# Designing an antibody against a Priestia helix-turn-helix protein

The target is a helix-turn-helix domain-containing protein from Priestia, possibly a single domain of it: MFRRKVMLTINYGRCLLQDHLDRHRMSQARLSELSGVNRKLINDYIHHRKYMTLVTAVRISIVLNVTPLDLYEWTK

The starting antibody Fv, numbered sequentially along each chain: VH: EVQLEQSGAELMKPGASVKISCKATGYSFTLNQIEWIKQRPGHSLEWIGEIRLLNDDTYYNEKVKGKVTFTADASSNTAYMQLSSLTSEDSAVYYCARSYSGVSYWGQGTTLTVSS VL: DIELTQSPATLSVTPGDSVSLSCRASQSVRSFLHWYQQKSHESPRLLIKYASTLLSGIPSRFSGSGSGTDFTLSINSVETEDFGVYFCQQMRKLVVTFGGGTKLDIK

In silico complex, binder last:
């Protein structure tokens, strides 16, 4: 039985990439170098212009010592 | 699974130095980031600092300025914390812990007792 | 440094009671707030990461909520294995800081 009969939903929330960079004292340029992800794309993720693909999220998460799910807040 | 094994308890005199080891086993050591945490009896946890093992990048809490040095040896998968000029204020349990999606894997702790 | 204030300092309960533990930050940590359990003579154990994400293997009676400066750890129907000290920790900004802890005691 669903709790309160709520249909399962999950949506992107806030991108946490800049917070993770700050935690690691890491620049966008350094993240680009270590992850192989284009610097412009990293900036686009941070500013909500694009969402990461799964492969991109995995690459970034490995550099930042987190899971890919830790790169975003998630909303229902 | 990642496991962290710390060196055994130490009994030291004031003014001495001690080096606590933290050996990692399991997955990729080179991507590990190790946090060092102090806990005095009956007190909360106090963050000492961290070392990123990929490049030995270190960051120290200002409160431990000049007291603590982090090193690592990739060939033995071991991180180290050296404490110098020991005082009774340094008596505590010291933890190493892996920083991966939070501080998720903790060593068993190393008890340091500094007594005159 | 971001100061974390936990309340109450001690909470005495009977198994089966439901409890809520508070953690308040001196400035916003957004969702970068983690909860730990520490039993006597043991290392801390991570229970909840990023305010509300329960770690694998942690019983579902544990939950976390909050964002910004005000956070809650809830335990629905406390079991005897849950007694110990609970710490919050922020990792949004260096220096990493912990709260003073809440001791959960058997009444």
């Amino acid at each position: 039985m669903f709790r309160r009969k709520v249909m399962l939903t999950i949506n992107y929330g806030r991108c946490l990439l800049q917070d993770h960079l700050d935690r690691h004292r890491m620049s966008q340029a350094r993240l680009s170098e270590l992850s192989g992800v284009n610097r412009k794309l990293i900036n686009d993720y941070i500013h909500h212009r694009k969402y990461m693909t799964l492969v991109t999220a995995v690459r970034i998460s490995i550099v930042l010592n987190v899971t890919p799910l830790d790169l975003y807040e998630w909303t229902k | 699974e990642v496991q962290l094994e710390q060196s055994g308890a130490e009994l030291m005199k004031p003014g001495a130095s001690v080096k606590i080891s933290c050996k990692a086993t399991g997955y990729s050591f080179t991507l590990n980031q190790i946090e060092w945490i102090k806990q005095r009896p009956g007190h909360s946890l106090e963050w000492i600092g961290e070392i990123r093992l990929l490049n030995d990048d270190t960051y120290y809490n200002e409160k431990v300025k000049g007291k603590v040095t982090f090193t690592a040896d990739a060939s033995s998968n071991t991180a180290y914390m050296q404490l110098s000029s020991l005082t009774s204020e340094d008596s505590a349990v010291y933890y190493c812990a892996r920083s991966y999606s939070g501080v998720s894997y903790w060593g068993q702790g190393t008890t340091l007792t500094v007594s005159s | 440094d971001i100061e974390l204030t936990q309340s109450p300092a001690t909470l005495s309960v009977t198994p089966g009671d439901s409890v809520s533990l508070s953690c308040r930050a001196s400035q916003s940590v957004r969702s970068f707030l983690h909860w730990y359990q520490q039993k006597s003579h043991e290392s801390p154990r991570l229970l909840i990461k990023y305010a509300s994400t329960l770690l694998s293997g942690i019983p579902s009676r544990f939950s976390g909520s909050g964002s910004g400066t005000d956070f809650t750890l809830s335990i629905n129907s406390v079991e005897t294995e849950d007694f110990g000290v609970y710490f919050c920790q922020q990792m949004r900004k260096l220096v990493v800081t912990f709260g003073g802890g809440t001791k959960l005691d058997i009444k």

All structures here, and all gains, losses and ties in binding, come from computation rather than measurement.

## 1. Light Arg30 to glutamine

The first variant has glutamine in place of light Arg30, a CDR-L1 residue that forms a salt bridge with target Asp19 and rests against target Arg14 despite their shared charge. Its predicted binding is far weaker than that of the parent sequence.

No reliable pose emerges. Glutamine is neutral, so the likely cost is the charge pairing with Asp19.

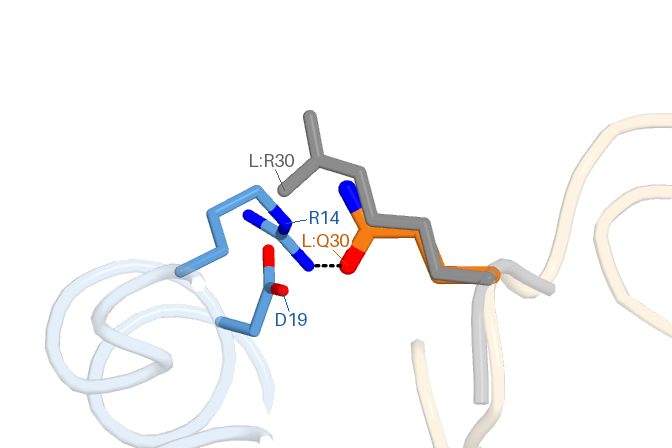
Glutamine in place of light Arg30 near target Arg14 and Asp19, with the old side chain gray, the new one orange and the target blue. In every panel, a dashed line is a polar contact in that particular model; some don't hold up in repeat predictions, and the text doesn't count them.

## 2. Light Leu94 to arginine

Light Leu94, in CDR-L3, lies against target Arg25. Put arginine there, and here's the prediction: the variant binds worse.

The new residue touches target His24 and Arg25 and makes a backbone hydrogen bond with target Arg23, but it brings positive charge close to both arginines. Repulsion probably outweighs the added contact. Heavy Asp57 also loses its salt bridge to Arg25.

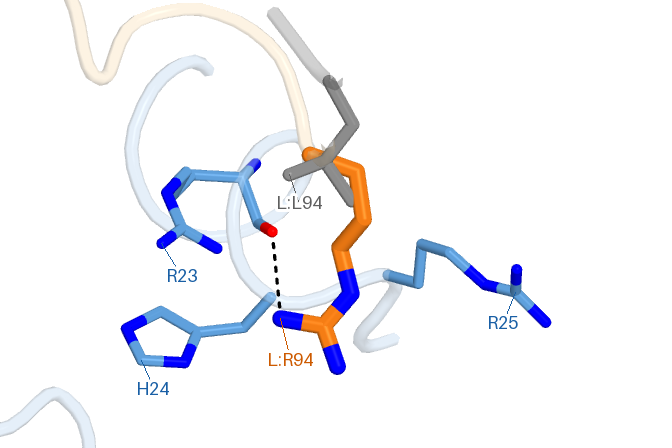
Arginine in place of light Leu94, with target Arg23, His24 and Arg25.

## 3. Heavy Arg52 to histidine

In CDR-H2, heavy Arg52 hydrogen-bonds to the backbone of target Val63. Our calculations indicate that histidine in its place disfavors complex formation.

The shorter side chain may not reach that backbone, though the pose is too uncertain to tell.

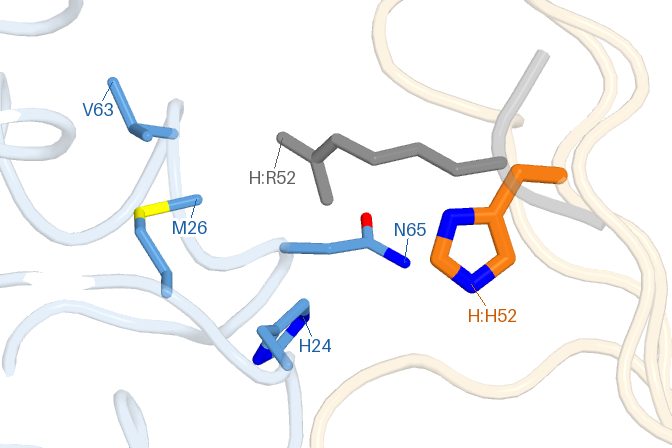
Histidine in place of heavy Arg52, with target His24, Met26, Val63 and Asn65.

## 4. Heavy Arg52 to asparagine

Next comes asparagine in place of the same heavy Arg52, the partner of target Val63. Under this mutation, predicted affinity moves downward.

Asparagine finds no lasting contact. Heavy Leu31 loses its backbone hydrogen bond with target Asn65, and heavy Asp57 its salt bridge with target Arg25. The swap seems to give up a bond and offer nothing in return.

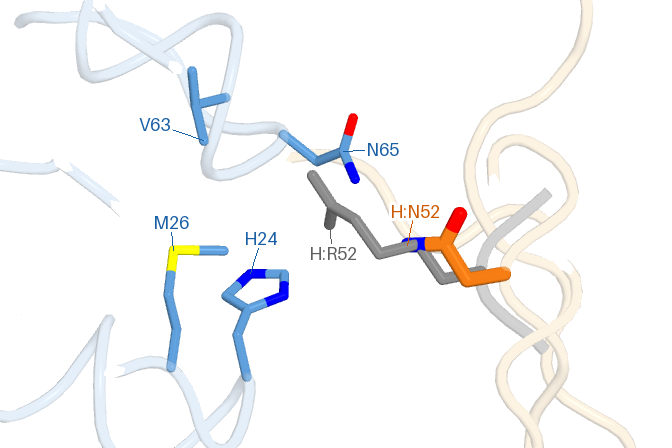
Asparagine in place of heavy Arg52, with target His24, Met26, Val63 and Asn65.

## 5. Heavy Tyr100 to phenylalanine

Heavy Tyr100, in CDR-H3, sits against the target loop of Asn65, Val66 and Thr67. Our model estimates that phenylalanine in its place leaves binding about the same, and the parent sequence stays.

The ring covers the same residues while other contacts reshuffle, which suggests that tyrosine's hydroxyl adds little.

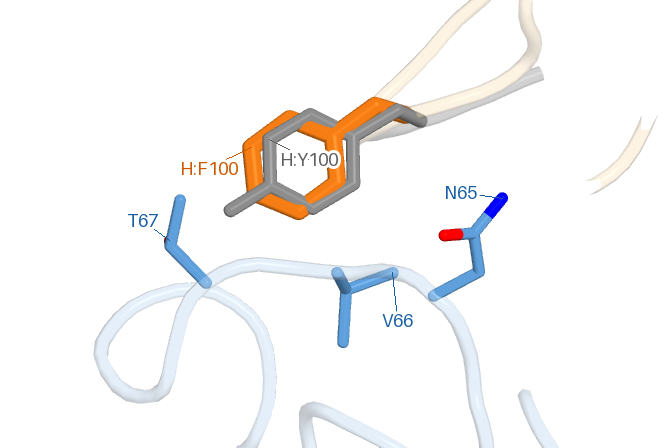
Phenylalanine in place of heavy Tyr100, with target Asn65, Val66 and Thr67.

## 6. Heavy Glu35 to arginine

This variant has arginine in place of heavy Glu35, which makes a salt bridge from CDR-H1 to target Arg23. Its computed binding is weaker than that of the parent sequence.

A positive charge now faces Arg23, so attraction has probably become repulsion. Nearby, the bonds from heavy Gln33 to target His24 and from heavy Asp57 to target Arg25 disappear.

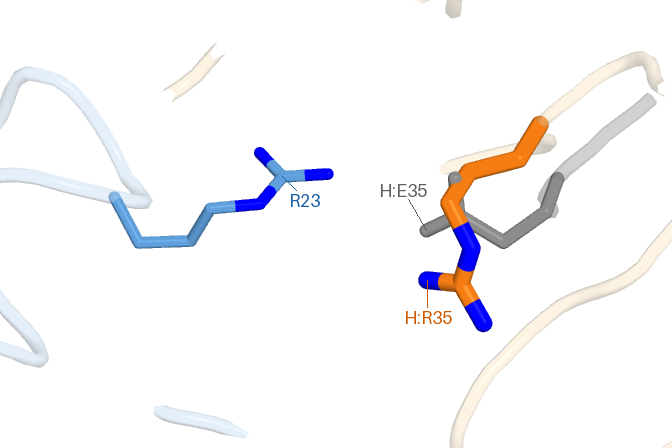
Arginine in place of heavy Glu35, with target Arg23.

## 7. Heavy Tyr59 to arginine

Heavy Tyr59, in CDR-H2, leans on target Arg25. With arginine in its place, the forecast is a variant that binds worse.

The pose is unresolved. An aromatic ring is a good neighbor for arginine's flat, charged end, whereas another arginine may repel it.

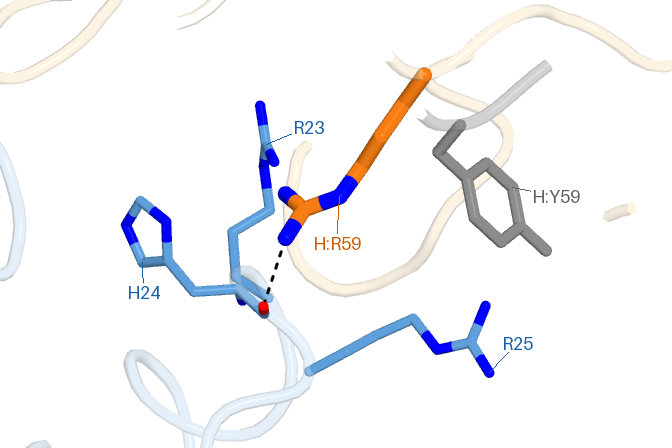
Arginine in place of heavy Tyr59, with target Arg23, His24 and Arg25.

## 8. Heavy Ser101 to phenylalanine

Heavy Ser101, in CDR-H3, has a backbone-to-backbone hydrogen bond with target Asn65 and also hydrogen-bonds to target Asp70. Our calculations indicate that phenylalanine in its place favors complex formation. This variant becomes the parent sequence.

The Asp70 bond goes, but the ring settles against Ile62 on a target helix. The backbones of heavy Ser99, Phe101 and Gly102 all now bond with Asn65, while heavy Leu31 and Tyr100 loosen their hold on it and heavy Gln33 releases target His24. Covering a hydrophobic side chain and reseating the loop plausibly repay those losses.

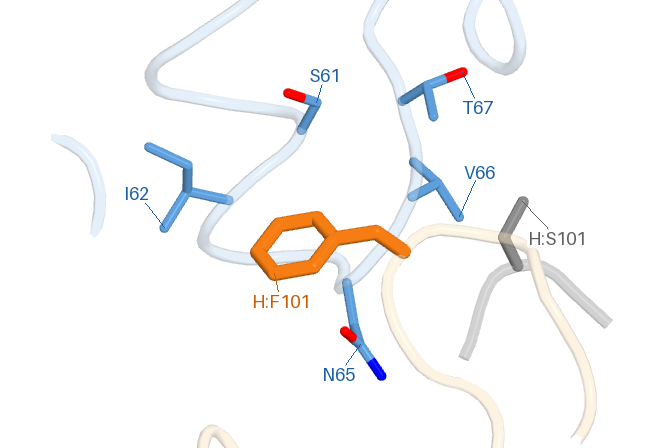
Phenylalanine in place of heavy Ser101, with the old binder laid onto the new pose beside target Ile62, Asn65 and their neighbors.

## 9. Heavy Asn32, heavy Ser99 and light Val96

Three mutations arrive together: serine in place of heavy Asn32, lysine in place of heavy Ser99, and threonine in place of light Val96. Asn32 has no regular target contact, Ser99 makes a backbone hydrogen bond with target Asn65, and Val96 only grazes target Arg23. Under this combination, predicted affinity drops steeply.

There is no dependable pose to explain the drop, and this variant alone cannot pin it on any one mutation.

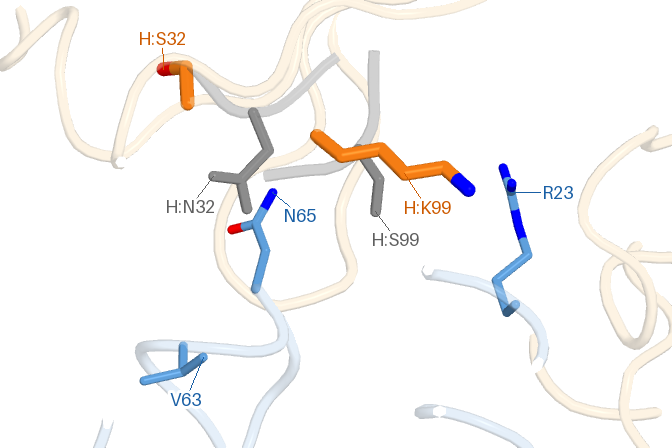
Lysine in place of heavy Ser99 and serine in place of heavy Asn32, with target Arg23, Val63 and Asn65.

## 10. Heavy Tyr100 to arginine

In the current parent sequence, heavy Tyr100 just brushes target Asn65. Our model estimates that arginine in its place greatly diminishes binding.

Arginine touches Asn65 just as lightly, but heavy Gly102 loses its backbone bond to that residue. Since phenylalanine was tolerated earlier, an aromatic ring here may help hold CDR-H3 in shape.

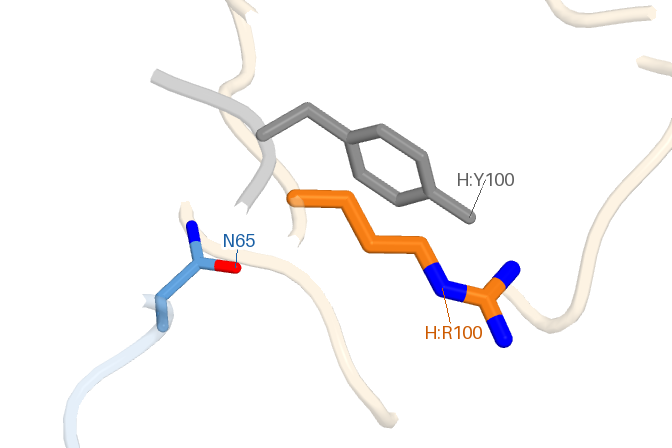
Arginine in place of heavy Tyr100, with target Asn65.

## 11. Heavy Glu35 to threonine

Here threonine stands in place of heavy Glu35, the salt-bridge partner of target Arg23. Predicted binding is much weaker than that of the parent sequence.

Threonine makes no stable contact, and heavy Glu50 and Asp57 both lose their salt bridges to target Arg25. Neutral and positive replacements both fare poorly, so this acid probably helps anchor the whole basic patch.

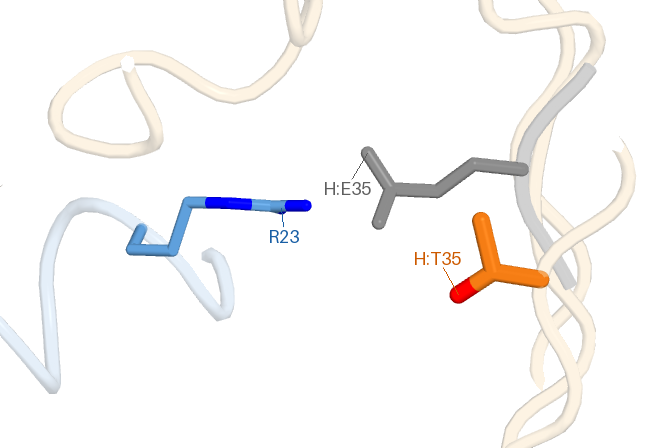
Threonine in place of heavy Glu35, with target Arg23.

## 12. Heavy Tyr100, Phe101 and Gly102

This variant rewrites CDR-H3 with leucine in place of heavy Tyr100, threonine in place of Phe101 and valine in place of Gly102. Tyr100 skims target Asn65, the other two bond to it through their backbones, and Phe101 also covers target Ile62. The computed verdict: it binds far worse.

No convincing pose forms. Removing the rings and the flexible glycine may undo the loop's fit, but their separate effects are unknown.

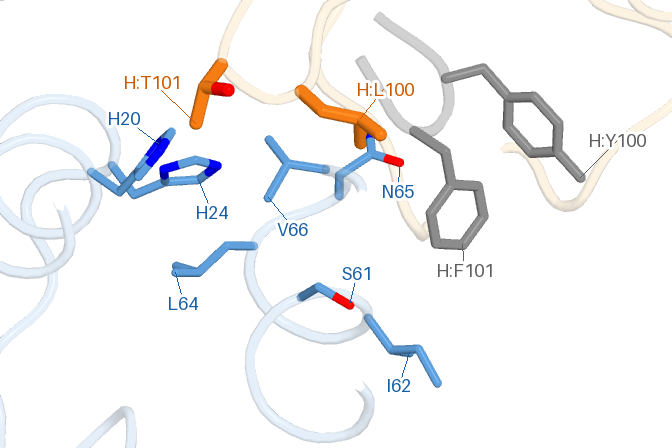
Threonine in place of heavy Phe101 and leucine in place of heavy Tyr100, laid onto the earlier design's pose near target Ile62, Asn65 and surrounding residues.

## 13. Light Arg30 to aspartate

Light Arg30 still pairs with target Asp19 while sitting close to target Arg14. Our calculations indicate that aspartate in its place strongly disfavors complex formation.

An acid might have suited Arg14, but it would also face Asp19. The pose is uncertain, yet together with the glutamine result this suggests that pairing with Asp19 matters more.

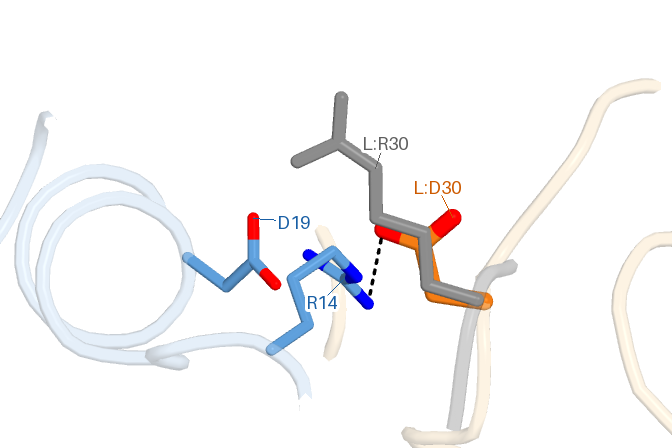
Aspartate in place of light Arg30, with target Arg14 and Asp19.

## 14. Light Met91 to glutamate

Light Met91, in CDR-L3, now has only a glancing contact with target Arg23. With glutamate in its place, predicted affinity moves upward, and the mutation joins the parent sequence.

Glutamate lies along Arg23 and forms a salt bridge with it. Similar in reach to methionine, it probably succeeds by adding a complementary charge where the contact was marginal.

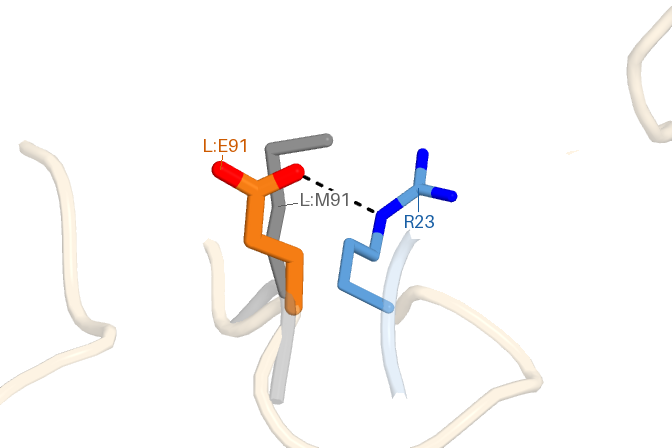
Glutamate in place of light Met91, with target Arg23.

## 15. Heavy Arg52, light Arg30 and light Ser31

This variant has glutamate in place of heavy Arg52, lysine in place of light Arg30, and threonine in place of light Ser31. By now Arg52 bonds to the backbone of target His24 and sits near the like-charged target Arg25. Arg30 pairs with target Asp19, and Ser31 hydrogen-bonds to target Glu73. Our model estimates that the combination boosts binding, so all three are carried forward.

Lys30 preserves the Asp19 salt bridge, and Thr31 touches Glu73 without the hydrogen bond. Glu52 has no consistent contact, but heavy Leu31 gains contact with target His24 and Leu64, and heavy Gln33 regains its bond to His24.

An acid at heavy position 52 may suit the basic patch in a way that histidine and asparagine did not. Still, none of these mutations is tested alone, so none can claim the gain.

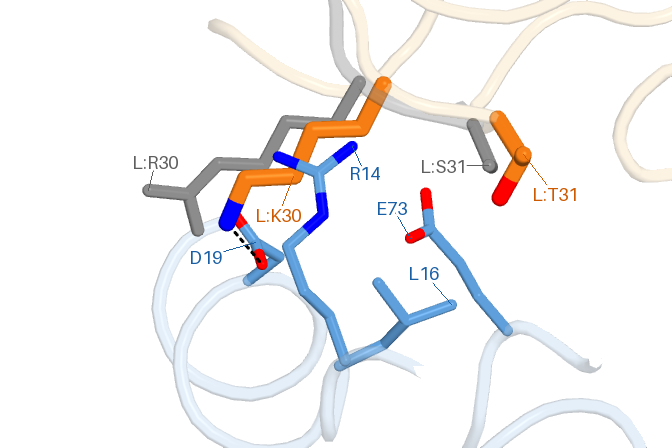
Lysine in place of light Arg30 and threonine in place of light Ser31, with target Arg14, Leu16, Asp19 and Glu73.

## 16. Heavy Ser99 to lysine

Lysine in place of heavy Ser99, whose backbone bonds with target Asn65, now appears on its own. Its predicted binding is stronger than that of the parent sequence, which it replaces.

The backbone bond survives, and heavy Leu31 gains contact with Asn65. However, lysine brings positive charge near target Arg23, and light Glu91 fits less closely against that arginine, so the contacts do not readily explain the gain. The same mutation was part of variant 9, whose decline may therefore reflect its other mutations or its different parent sequence.

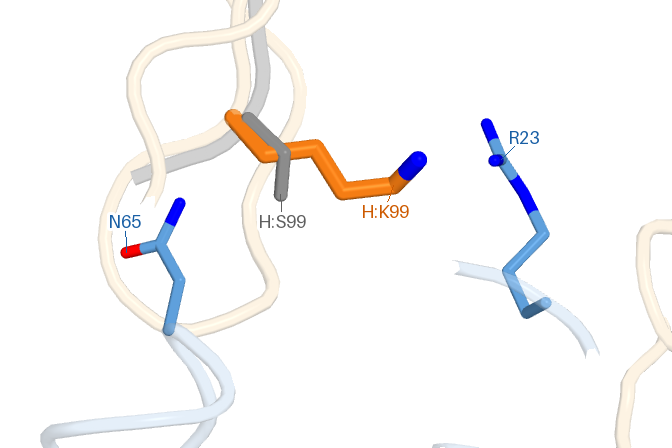
Lysine in place of heavy Ser99, with target Arg23 and Asn65.

## 17. Heavy Gly102 to tryptophan

Heavy Gly102 shares a backbone-to-backbone hydrogen bond with target Asn65. Put tryptophan in its place, and here's what the model says: the variant binds far worse.

Tryptophan reaches target Thr67, but the Asn65 bond is gone. Heavy Phe29 also leaves target Ile62, and heavy Thr30 leaves target Val63. The bulky ring probably pushes the heavy-chain loops out of position.

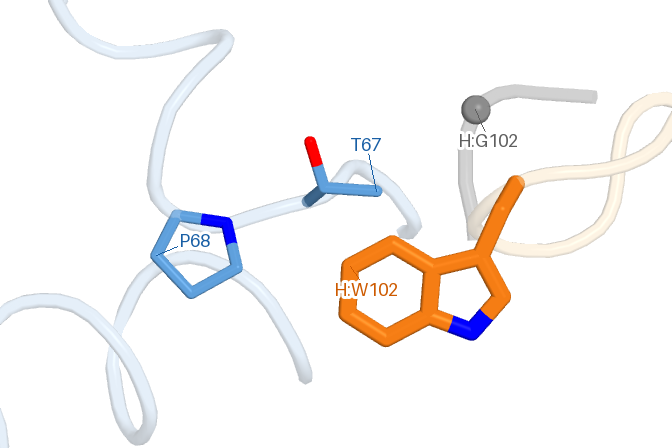
Tryptophan in place of heavy Gly102, with the old binder laid onto the new pose beside target Thr67 and Pro68.

## What this target wants from a binder

The best design is variant 16, with a confidently modelled interface and far better predicted binding than the start. It carries heavy Glu52, Lys99 and Phe101, plus light Lys30, Thr31 and Glu91.

Its sequence: VH: EVQLEQSGAELMKPGASVKISCKATGYSFTLNQIEWIKQRPGHSLEWIGEIELLNDDTYYNEKVKGKVTFTADASSNTAYMQLSSLTSEDSAVYYCARKYFGVSYWGQGTTLTVSS VL: DIELTQSPATLSVTPGDSVSLSCRASQSVKTFLHWYQQKSHESPRLLIKYASTLLSGIPSRFSGSGSGTDFTLSINSVETEDFGVYFCQQERKLVVTFGGGTKLDIK

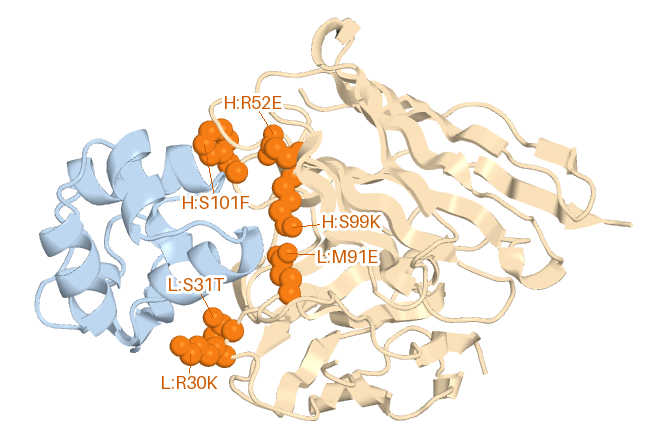
The whole final complex, with the target pale blue, the binder pale orange and the side chains that differ from the start as orange spheres.

The predictions favor acids around target Arg23 and Arg25, supplied by heavy Glu35, Glu50 and Asp57 and light Glu91, with uncharged packing from heavy Tyr59 and light Leu94. They disfavor arginine at heavy 35, heavy 59 and light 94. Heavy Lys99 is an exception to this dislike of nearby positive charge.

At target Asp19, they favor a long, positive side chain at light 30, either arginine or lysine, over glutamine or aspartate. Light Arg92 also pairs with Asp19 and light Lys49 with target Asp70, while light Phe32 and Tyr50 cover target His20, though these positions are untested.

Along target Ile62 to Val66, they favor hydrophobic packing and backbone hydrogen bonds, supported by heavy Phe29, Thr30 and Leu31. In CDR-H3, that means an aromatic ring at heavy 100, phenylalanine at 101 and glycine at 102, avoiding changes that disturb the backbone's hold on target Asn65.